The target is a DUF1993 domain-containing protein from Chitinibacteraceae.

Target sequence: MLPHLYTLAIPTFRRYLTQLDQLIALAQQHADAHPGLDVLDARIAPDMLPWATQIEIACNFVARTCLPLAGRAVPPHPQCARSFAGLRQHVALASALLDQLDPQDFLADRIIRDQAGQAWVELPAADFLLQYALPNFIFHFSTAYLILRSQGVALGKAQFDGLHVYPPAAAH

Starting minibinder sequence: MLYWMMLLKHKDTYIVQVAVNEDEDDESGWEVKELEFFDNYEDAREKFDENFVKVKESDSEDEFEELLKSSSNGVGVQLRRRRR

Structure prediction before any mutation:
């Protein structure tokens, strides 16, 4: 039987990293079809971070969450190229970090610290995951999703969660 | 000087990252120096070992041997440079 905290965190982040990789592929197809459009630097609002940065922060939250939950130090975040290929590499590295974690390390009752802007967050492991880390990951993922949707990319719930998968509509 | 070397695997992709930090008491001082992706273990391991040799030149044979043992499973490692 796997530790409960592990079964909550790891499959969830793996699912959404898979969806994030697919989102980047769709963004690249959209950019290829619209050569004058700067998808990487697009923003949902002028004072919000650009699309590429939303992706990077989402990936970084995976490491900032799962490594400390397993009692491991967070390695330096990658500095991948600011490109669709570089962002997919960032997702792959985040996924690889999850693959290296030992489920048994999630049994310990830990207090997790993380720097949230100019403030510090310090919470017990489950609270850290559910109240801070996962909501922040989903915030950045959703912002990236919505930027593409606002540009006319055909995105439904299936592209968000991978669970709302419907058969093709019958012709006629 | 600290080194953070990783050899990781995800699906059919192998990833080598090497970072350095010249200020051992400042966690914000990390800088990624190498990040490469490979489609096979042998090339990734060769690249990892090349960087590991550079770290060995920082003068601790015991640390080098421990890092070689830990690297067989693609885990993160940390080295300290000997003070002059």
């Amino acid at each position: 039987m796997l530790p409960h905290l592990y079964t909550l965190a790891i499959p969830t982040f793996r699912r959404y990293l898979t969806q994030l990789d697919q989102l980047i592929a769709l963004a690249q197809q959209h950019a290829d079809a619209h050569p004058g459009l700067d998808v990487l630097d697009a923003r949902i609002a002028p004072d919000m971070l650009p699309w590429a940065t939303q992706i990077e922060i989402a990936c970084n939250f995976v490491a900032r969450t799962c490594l400390p939950l397993a009692g491991r130090a967070v390695p330096p975040h990658p500095q991948c190229a600011r490109s669709f290929a570089g962002l997919r590499q960032h997702v792959a590295l985040a996924s690889a970090l999850l693959d290296q974690l030992d489920p048994q390390d999630f049994l310990a009752d830990r207090i997790i610290r993380d720097q949230a802007g100019q403030a510090w967050v310090e919470l017990p492991a489950a609270d850290f995951l559910l109240q801070y880390a996962l909501p922040n990951f989903i915030f950045h993922f959703s912002t990236a999703y919505l930027i593409l949707r606002s540009q006319g990319v055909a995105l439904g719930k299936a592209q968000f969660d991978g669970l709302h998968v419907y058969p093709p509509a019958a012709a006629h | 000087m600290l080194y953070w070397m990783m050899l990781l695997k995800h699906k059919d992709t192998y990833i080598v990252q090497v970072a350095v930090n010249e200020d051992e008491d400042d966690e914000s001082g990390w800088e990624v120096k190498e990040l490469e992706f490979f489609d096979n273990y042998e090339d990734a391991r060769e690249k990892f070992d090349e960087n590991f040799v550079k770290v060995k030149e920082s003068d601790s044979e015991d640390e080098f041997e421990e890092l070689l043992k830990s690297s067989s499973n693609g885990v993160g490692v940390q080295l300290r440079r000997r003070r002059r």

Nothing here is measured experimentally; all structures and binding effects are computational predictions.

Following M6I and L8E, the binder is predicted to bind far less tightly than the starting design. Both positions lie on its first strand, where Met6 rests on target Pro75 and Leu8 meets Ala96, Leu97 and Gln100 on a target helix. The variant has no reliable pose. A charge facing that largely nonpolar patch is a plausible cause, though the branching of Ile6 could also contribute. The start remains the working design.

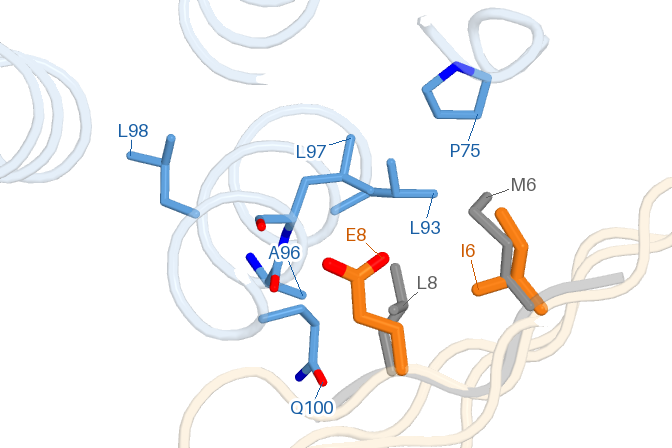
L8E and M6I laid onto the earlier pose, with old side chains gray, new ones orange and target residues, including Pro75, Ala96 and Leu97, blue. In every panel, a dashed line is a polar contact in that particular model; the text goes by what most predictions agree on, which may be fewer bonds.

Let's talk about M6L, I15L and G74N. Together they hurt predicted binding badly and are dropped. In the working design, Met6 touches target Pro75, Ile15 on the second strand sits against target Leu93, and loop residue Gly74 grazes target Gln100. The variant cannot be placed with confidence. Both leucines preserve hydrophobicity, so the fault may lie in side-chain shape or in losing glycine's backbone freedom.

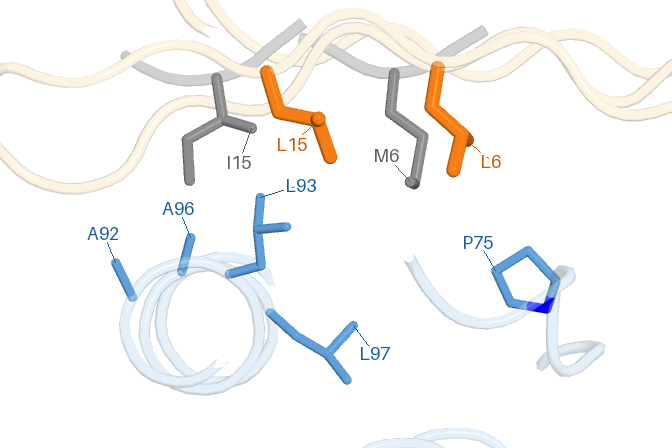
I15L and M6L beside target Pro75, Leu93 and Leu97.

Once I15R, W30F and F37M are introduced, the design becomes a far weaker binder in the model and is set aside. Binder Ile15, Trp30 and Phe37 cover target Leu93, Pro76 and Gln89 respectively, and no dependable pose emerges for their replacements. Arginine is probably a poor partner for leucine, but two aromatic side chains also lose surface.

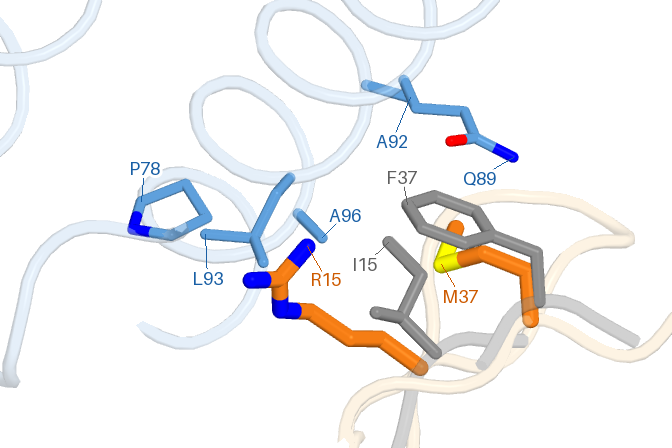
I15R and F37M laid onto the earlier pose, near target Gln89, Ala92 and Leu93.

According to the structural model, V55I with R81F increases binding, and this variant becomes the working design. Neither position 55, in the binder's helix, nor 81, on its fifth strand, holds a steady target contact before or after. Elsewhere, binder Val32 gains contact with target Pro76 and binder Ser72 hydrogen-bonds to target Gln100, while binder Gln17 loses its bond to the Pro76 backbone. The benefit may be indirect, as no contact at the changed positions explains it.

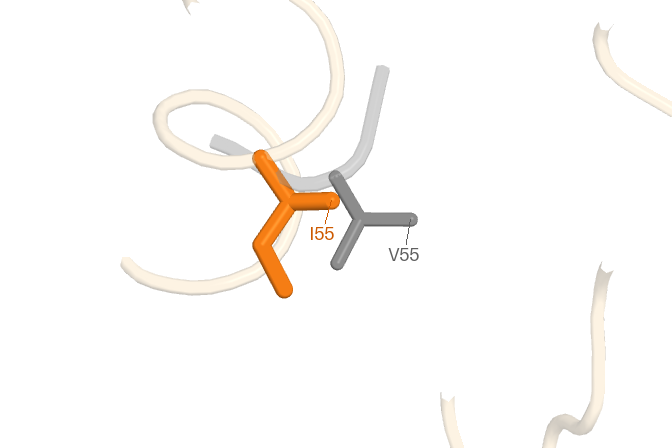
V55I, with no target residue near enough to be drawn.

Following W4V, I15W and Q17P, the binder is expected to bind far less tightly, so the working design stands. Its Trp4, on the first strand, spreads across the target loop from Ala73 to Pro76, while its Ile15 meets target Leu93 and its Gln17 lightly touches both regions. No trustworthy pose remains. Valine offers much less surface, tryptophan may crowd position 15, and proline removes a backbone hydrogen-bond donor from a strand; any of these could be responsible.

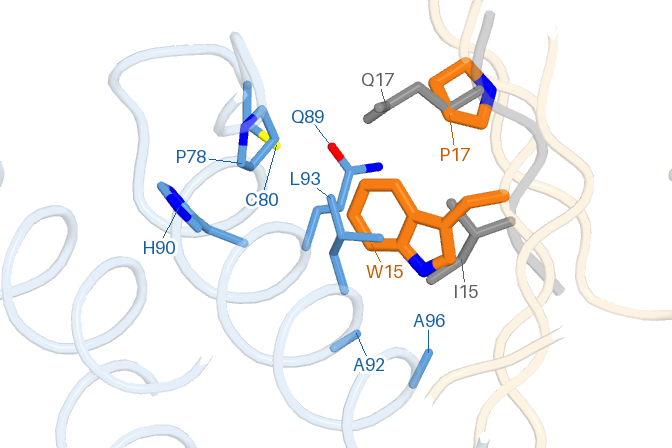
I15W and Q17P laid onto the earlier pose, near target Pro78, Gln89 and Leu93.

Consider W4Y, L8A and Q17F. They greatly hurt modelled binding and are not kept. Binder Tyr4 gives up the target loop and only brushes Leu97, while binder Ala8 scarcely reaches target Ala96 and Gln100. Binder Phe17 does settle against target Pro75 and Leu93, but the interface rearranges: binder Met6 leaves Pro75, and binder His10 loses its hydrogen bond to target Asp99. The smaller side chains at 4 and 8 probably outweigh anything the new ring offers.

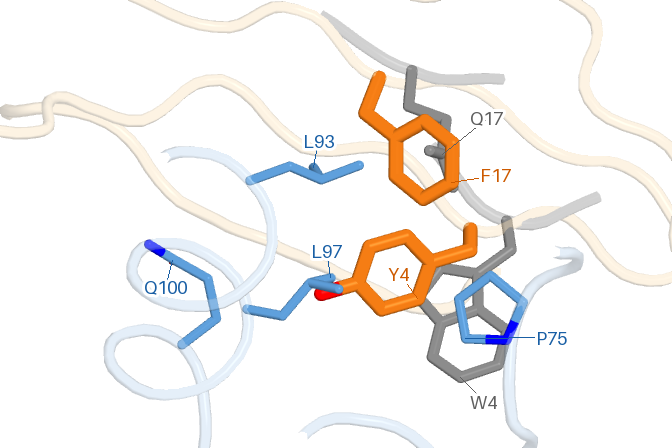
W4Y and Q17F, with the old binder laid onto the new pose, near target Pro75, Leu93 and Leu97.

Once L8I and N73Q are introduced, predicted binding becomes weaker, and both are discarded. Binder Ile8 reaches the same target residues as leucine does: Ala96, Leu97 and Gln100. In a binder loop, Asn73 skims target Asp99 and Gln100, whereas Gln73 makes no lasting contact. Isoleucine may fit less snugly, or the loop contact may matter; the contacts do not settle which.

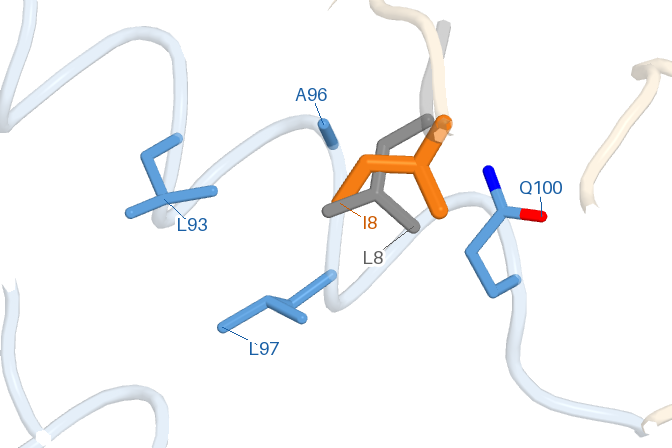
L8I against target Leu93, Ala96, Leu97 and Gln100.

According to the model, Q17F with V32T increases binding, and both changes are carried forward. On the binder's second strand, Phe17 replaces glutamine's glancing contacts with packing against target Pro78 and Leu93, nonpolar partners well suited to a ring. On the third strand, Thr32 trades valine's contact with target Pro76 for packing and hydrogen bonds with target Gln79, involving the backbone of each residue.

Binder Trp30 adds a backbone bond to Gln79, and binder Phe37 reaches target Ala92. Binder Ser70 bonds to target Arg72, while the bond from binder Ser72 to target Gln100 is lost. The target loop appears more fully held, though neither change can be credited alone.

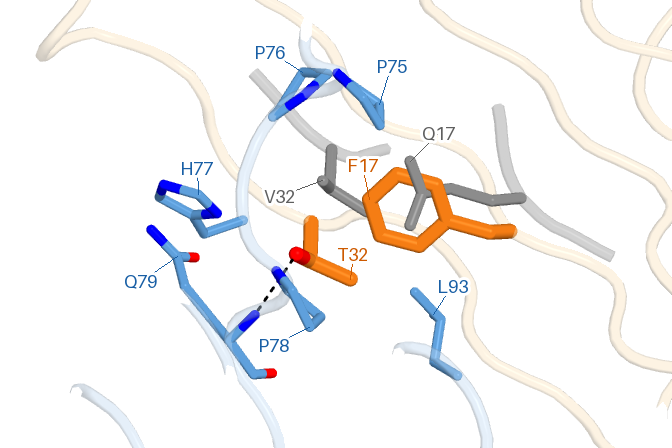
V32T and Q17F beside target Pro76, Pro78, Gln79 and Leu93.

Following L8N, F17W and L68V, the binder is predicted to hold the target far less tightly, and the variant is rejected. Binder Asn8 hydrogen-bonds to the backbone of target Ala96 but loses Leu97. Binder Trp17 extends onto target Pro75 and Pro76, yet binder Met6 comes off Pro75, and binder Thr32 and Phe37 also lose packing. Binder Val68 drops a faint contact with target Ala73. The additions apparently fail to repay the lost packing.

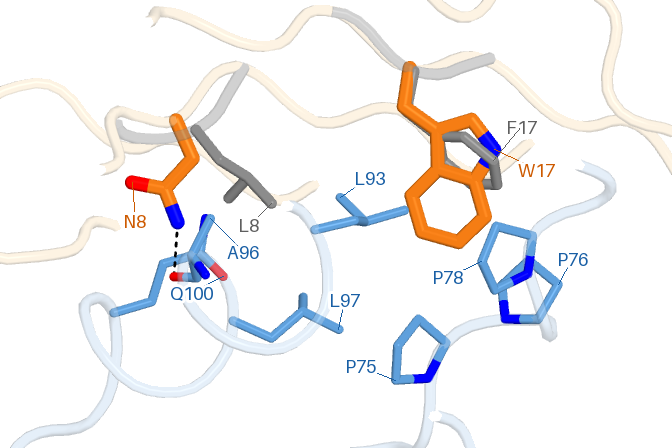
F17W and L8N among target Pro75, Pro78, Leu93, Ala96 and Leu97.

Let's turn to W4F and F17W. They hurt computed binding and are left behind. Binder Phe4 keeps target Pro75 and Pro76 but no longer covers Ala73 and Val74. Binder Trp17 again touches more of the target than phenylalanine does, and again binder Met6 loses Pro75, suggesting that the larger ring competes with its neighbour. The bond from binder Ser70 to target Arg72 also disappears.

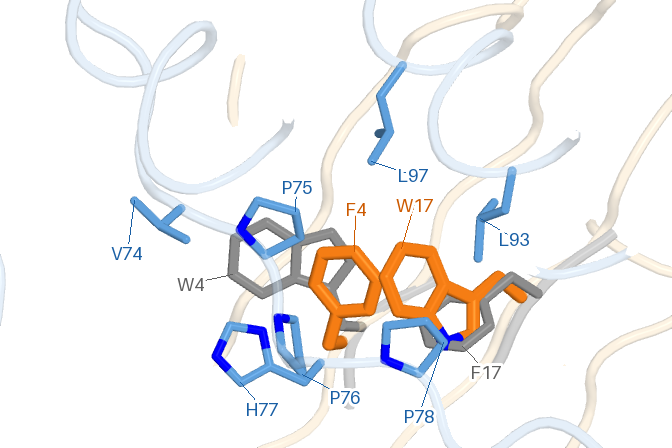
F17W and W4F near target Val74, Pro75, Pro76, Pro78 and Leu93.

Once S60D, L68F and Q78E are introduced, the binder becomes a tighter one by prediction and takes over as the working design. On its fifth strand, Gln78 only grazes target Arg72, whereas Glu78 forms a salt bridge with it; binder Ser70 gives up its bond to that arginine. Binder loop position 60 has no steady target contact either way, and Phe68 loses leucine's slight touch on target Ala73. Charge pairing is the likeliest source of the gain, although it is not tested alone.

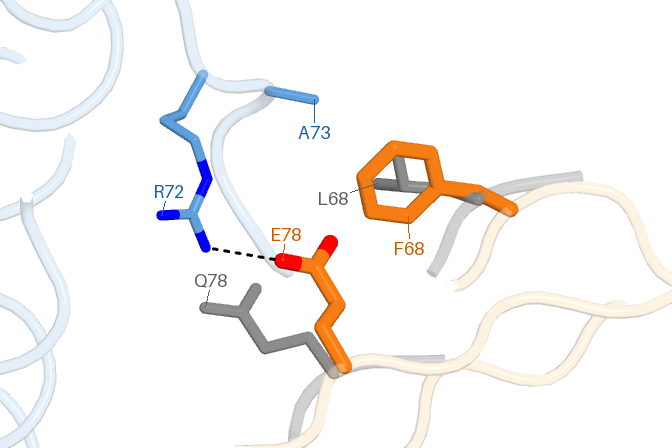
Q78E and L68F near target Arg72 and Ala73.

According to the structural model, combining L8M, F37M and E78G decreases binding, so none is adopted. Binder Met8 retains leucine's contacts and adds target Leu93. Binder Met37 keeps target Gln89 but loses Ala92, which binder Ile15 now touches. Gly78 cannot form the salt bridge to target Arg72 and may also loosen the binder's strand. The result is consistent with a useful charge pair, without isolating it.

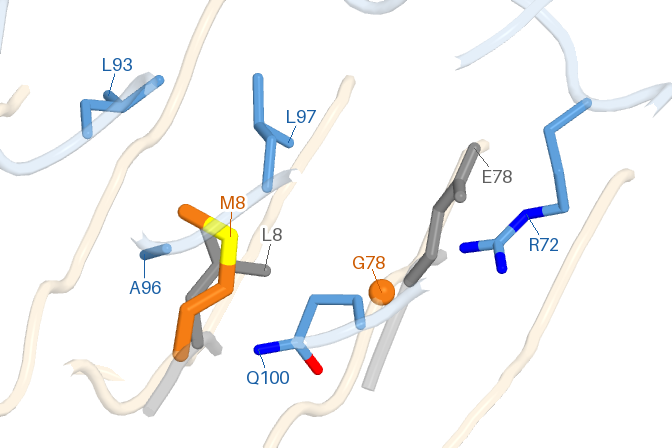
L8M and E78G with target Arg72, Leu93, Ala96 and Leu97.

Following E31K and L35M, the binder is expected to bind about as tightly as the working design, which stays in place. Both positions are on its third strand. Lys31, like the glutamate it replaces, only brushes target Gln79. Met35 turns leucine's light contacts with target Cys80, Gln89 and Leu93 into closer packing. That brings no evident net benefit, unless the charge reversal masks one.

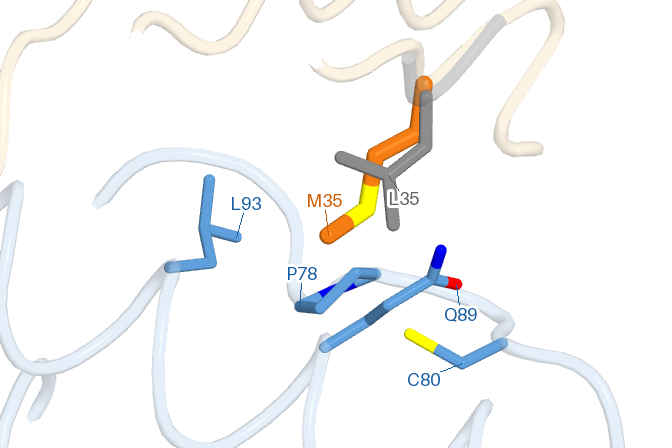
L35M beside target Pro78, Cys80, Gln89 and Leu93.

Let's talk about W4Y and F17Y. The pair hurts predicted binding and is not retained. Binder Tyr4 holds target Pro75 and Pro76 but, like phenylalanine, misses Ala73 and Val74. In the current working design, Phe17 lies against target Pro76 and Pro78; Tyr17 keeps Pro78 and exchanges the Pro76 packing for a hydrogen bond to its backbone. The new bond seems insufficient to offset the reduced nonpolar coverage.

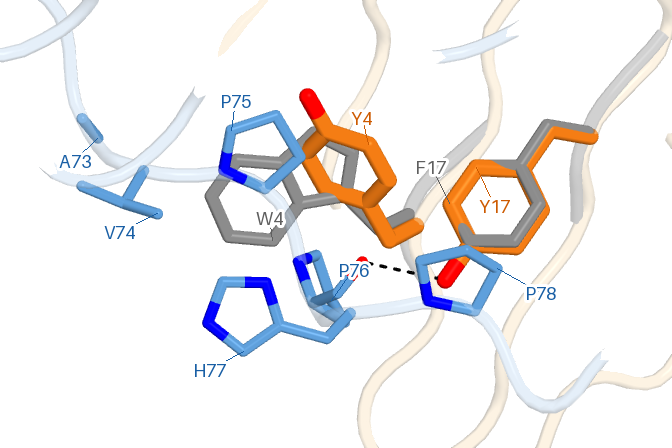
W4Y and F17Y along the target stretch from Ala73 to Pro78.

Once K11A, W30I and E78N are introduced, modelled binding becomes far weaker, and the working design is unchanged. Binder Ala11 loses lysine's marginal contact with target Asp99, and binder Asn78 merely skims target Arg72 instead of forming a salt bridge. Binder Ile30 preserves both the packing on target Pro76 and the backbone bond to Gln79. Poorer charge complementarity and a smaller side chain at 30 may both count, but the contacts do not fully explain so large a drop.

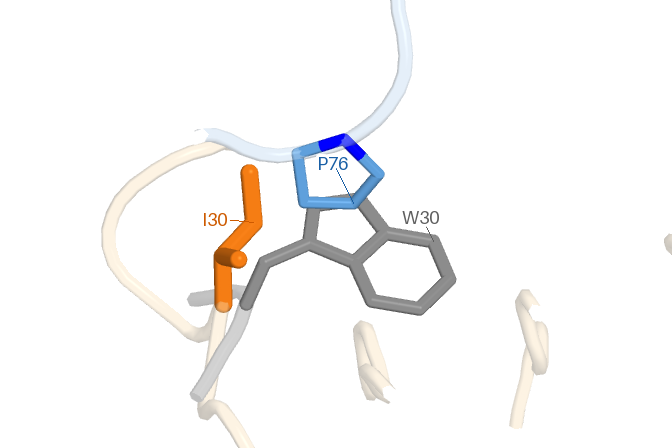
W30I next to target Pro76.

According to the model, I15E with A19I sharply decreases binding, and the variant is dropped. On the binder's second strand, Ile15 rests on target Leu93 and Ala19 on target Pro76; after the changes, no credible pose is found. Glutamate would face a hydrophobic partner, and isoleucine may be too bulky for the space alanine fills.

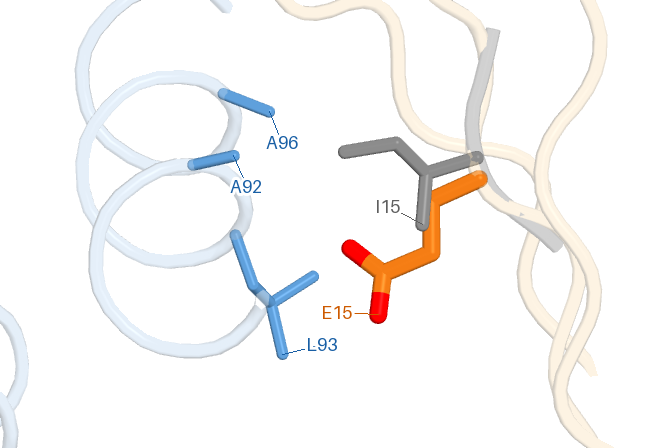
I15E laid onto the earlier pose, near target Ala92, Leu93 and Ala96.

The best design overall carries Q17F, V32T, V55I, S60D, L68F, Q78E and R81F. It is predicted to bind far better than the start, and its interface is modelled with confidence.

Final sequence: MLYWMMLLKHKDTYIVFVAVNEDEDDESGWETKELEFFDNYEDAREKFDENFVKIKESDDEDEFEELFKSSSNGVGVELRFRRR

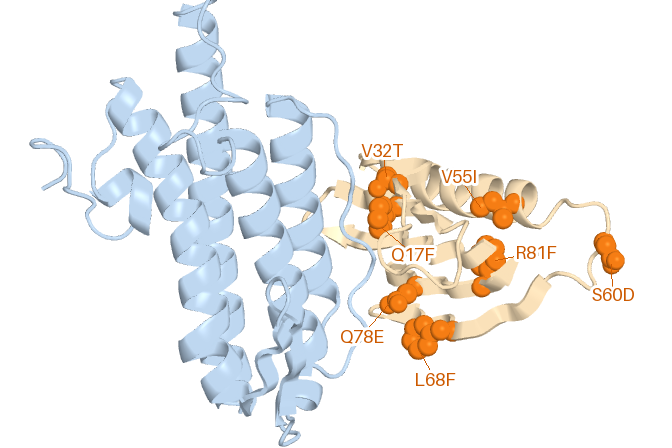
The final complex, with the target pale blue, the binder pale orange and side chains that differ from the start as orange spheres.

The predictions favor a binder whose strands lay nonpolar side chains across the target's proline-rich loop and neighbouring helix. Against the loop, that means tryptophan at binder position 4 to span Ala73 to Pro76, methionine at 6 to link Pro75 with helical Leu97, and phenylalanine at 17, supported by binder Ala19 and Trp30. Against the helix, binder Leu8 covers Ala96, Leu97 and Gln100, binder Ile15 covers Leu93, and binder Phe37 covers Gln89 and Ala92.

Around this core, the predictions favor matched polar partners: binder Thr32 and the Trp30 backbone for target Gln79, an acidic residue at binder 78 for target Arg72, and binder His10 for target Asp99. Binder Ser72 also bonds to target Gln100 in the final model.

They disfavor variants with charged or polar residues at binder 8 or 15, smaller side chains at 4, proline, tryptophan or tyrosine at 17, or no acid at 78. Even conservative swaps at 6, 8 and 15 occur only in variants predicted to bind less well. Because every variant combines changes, each single-position preference remains an inference.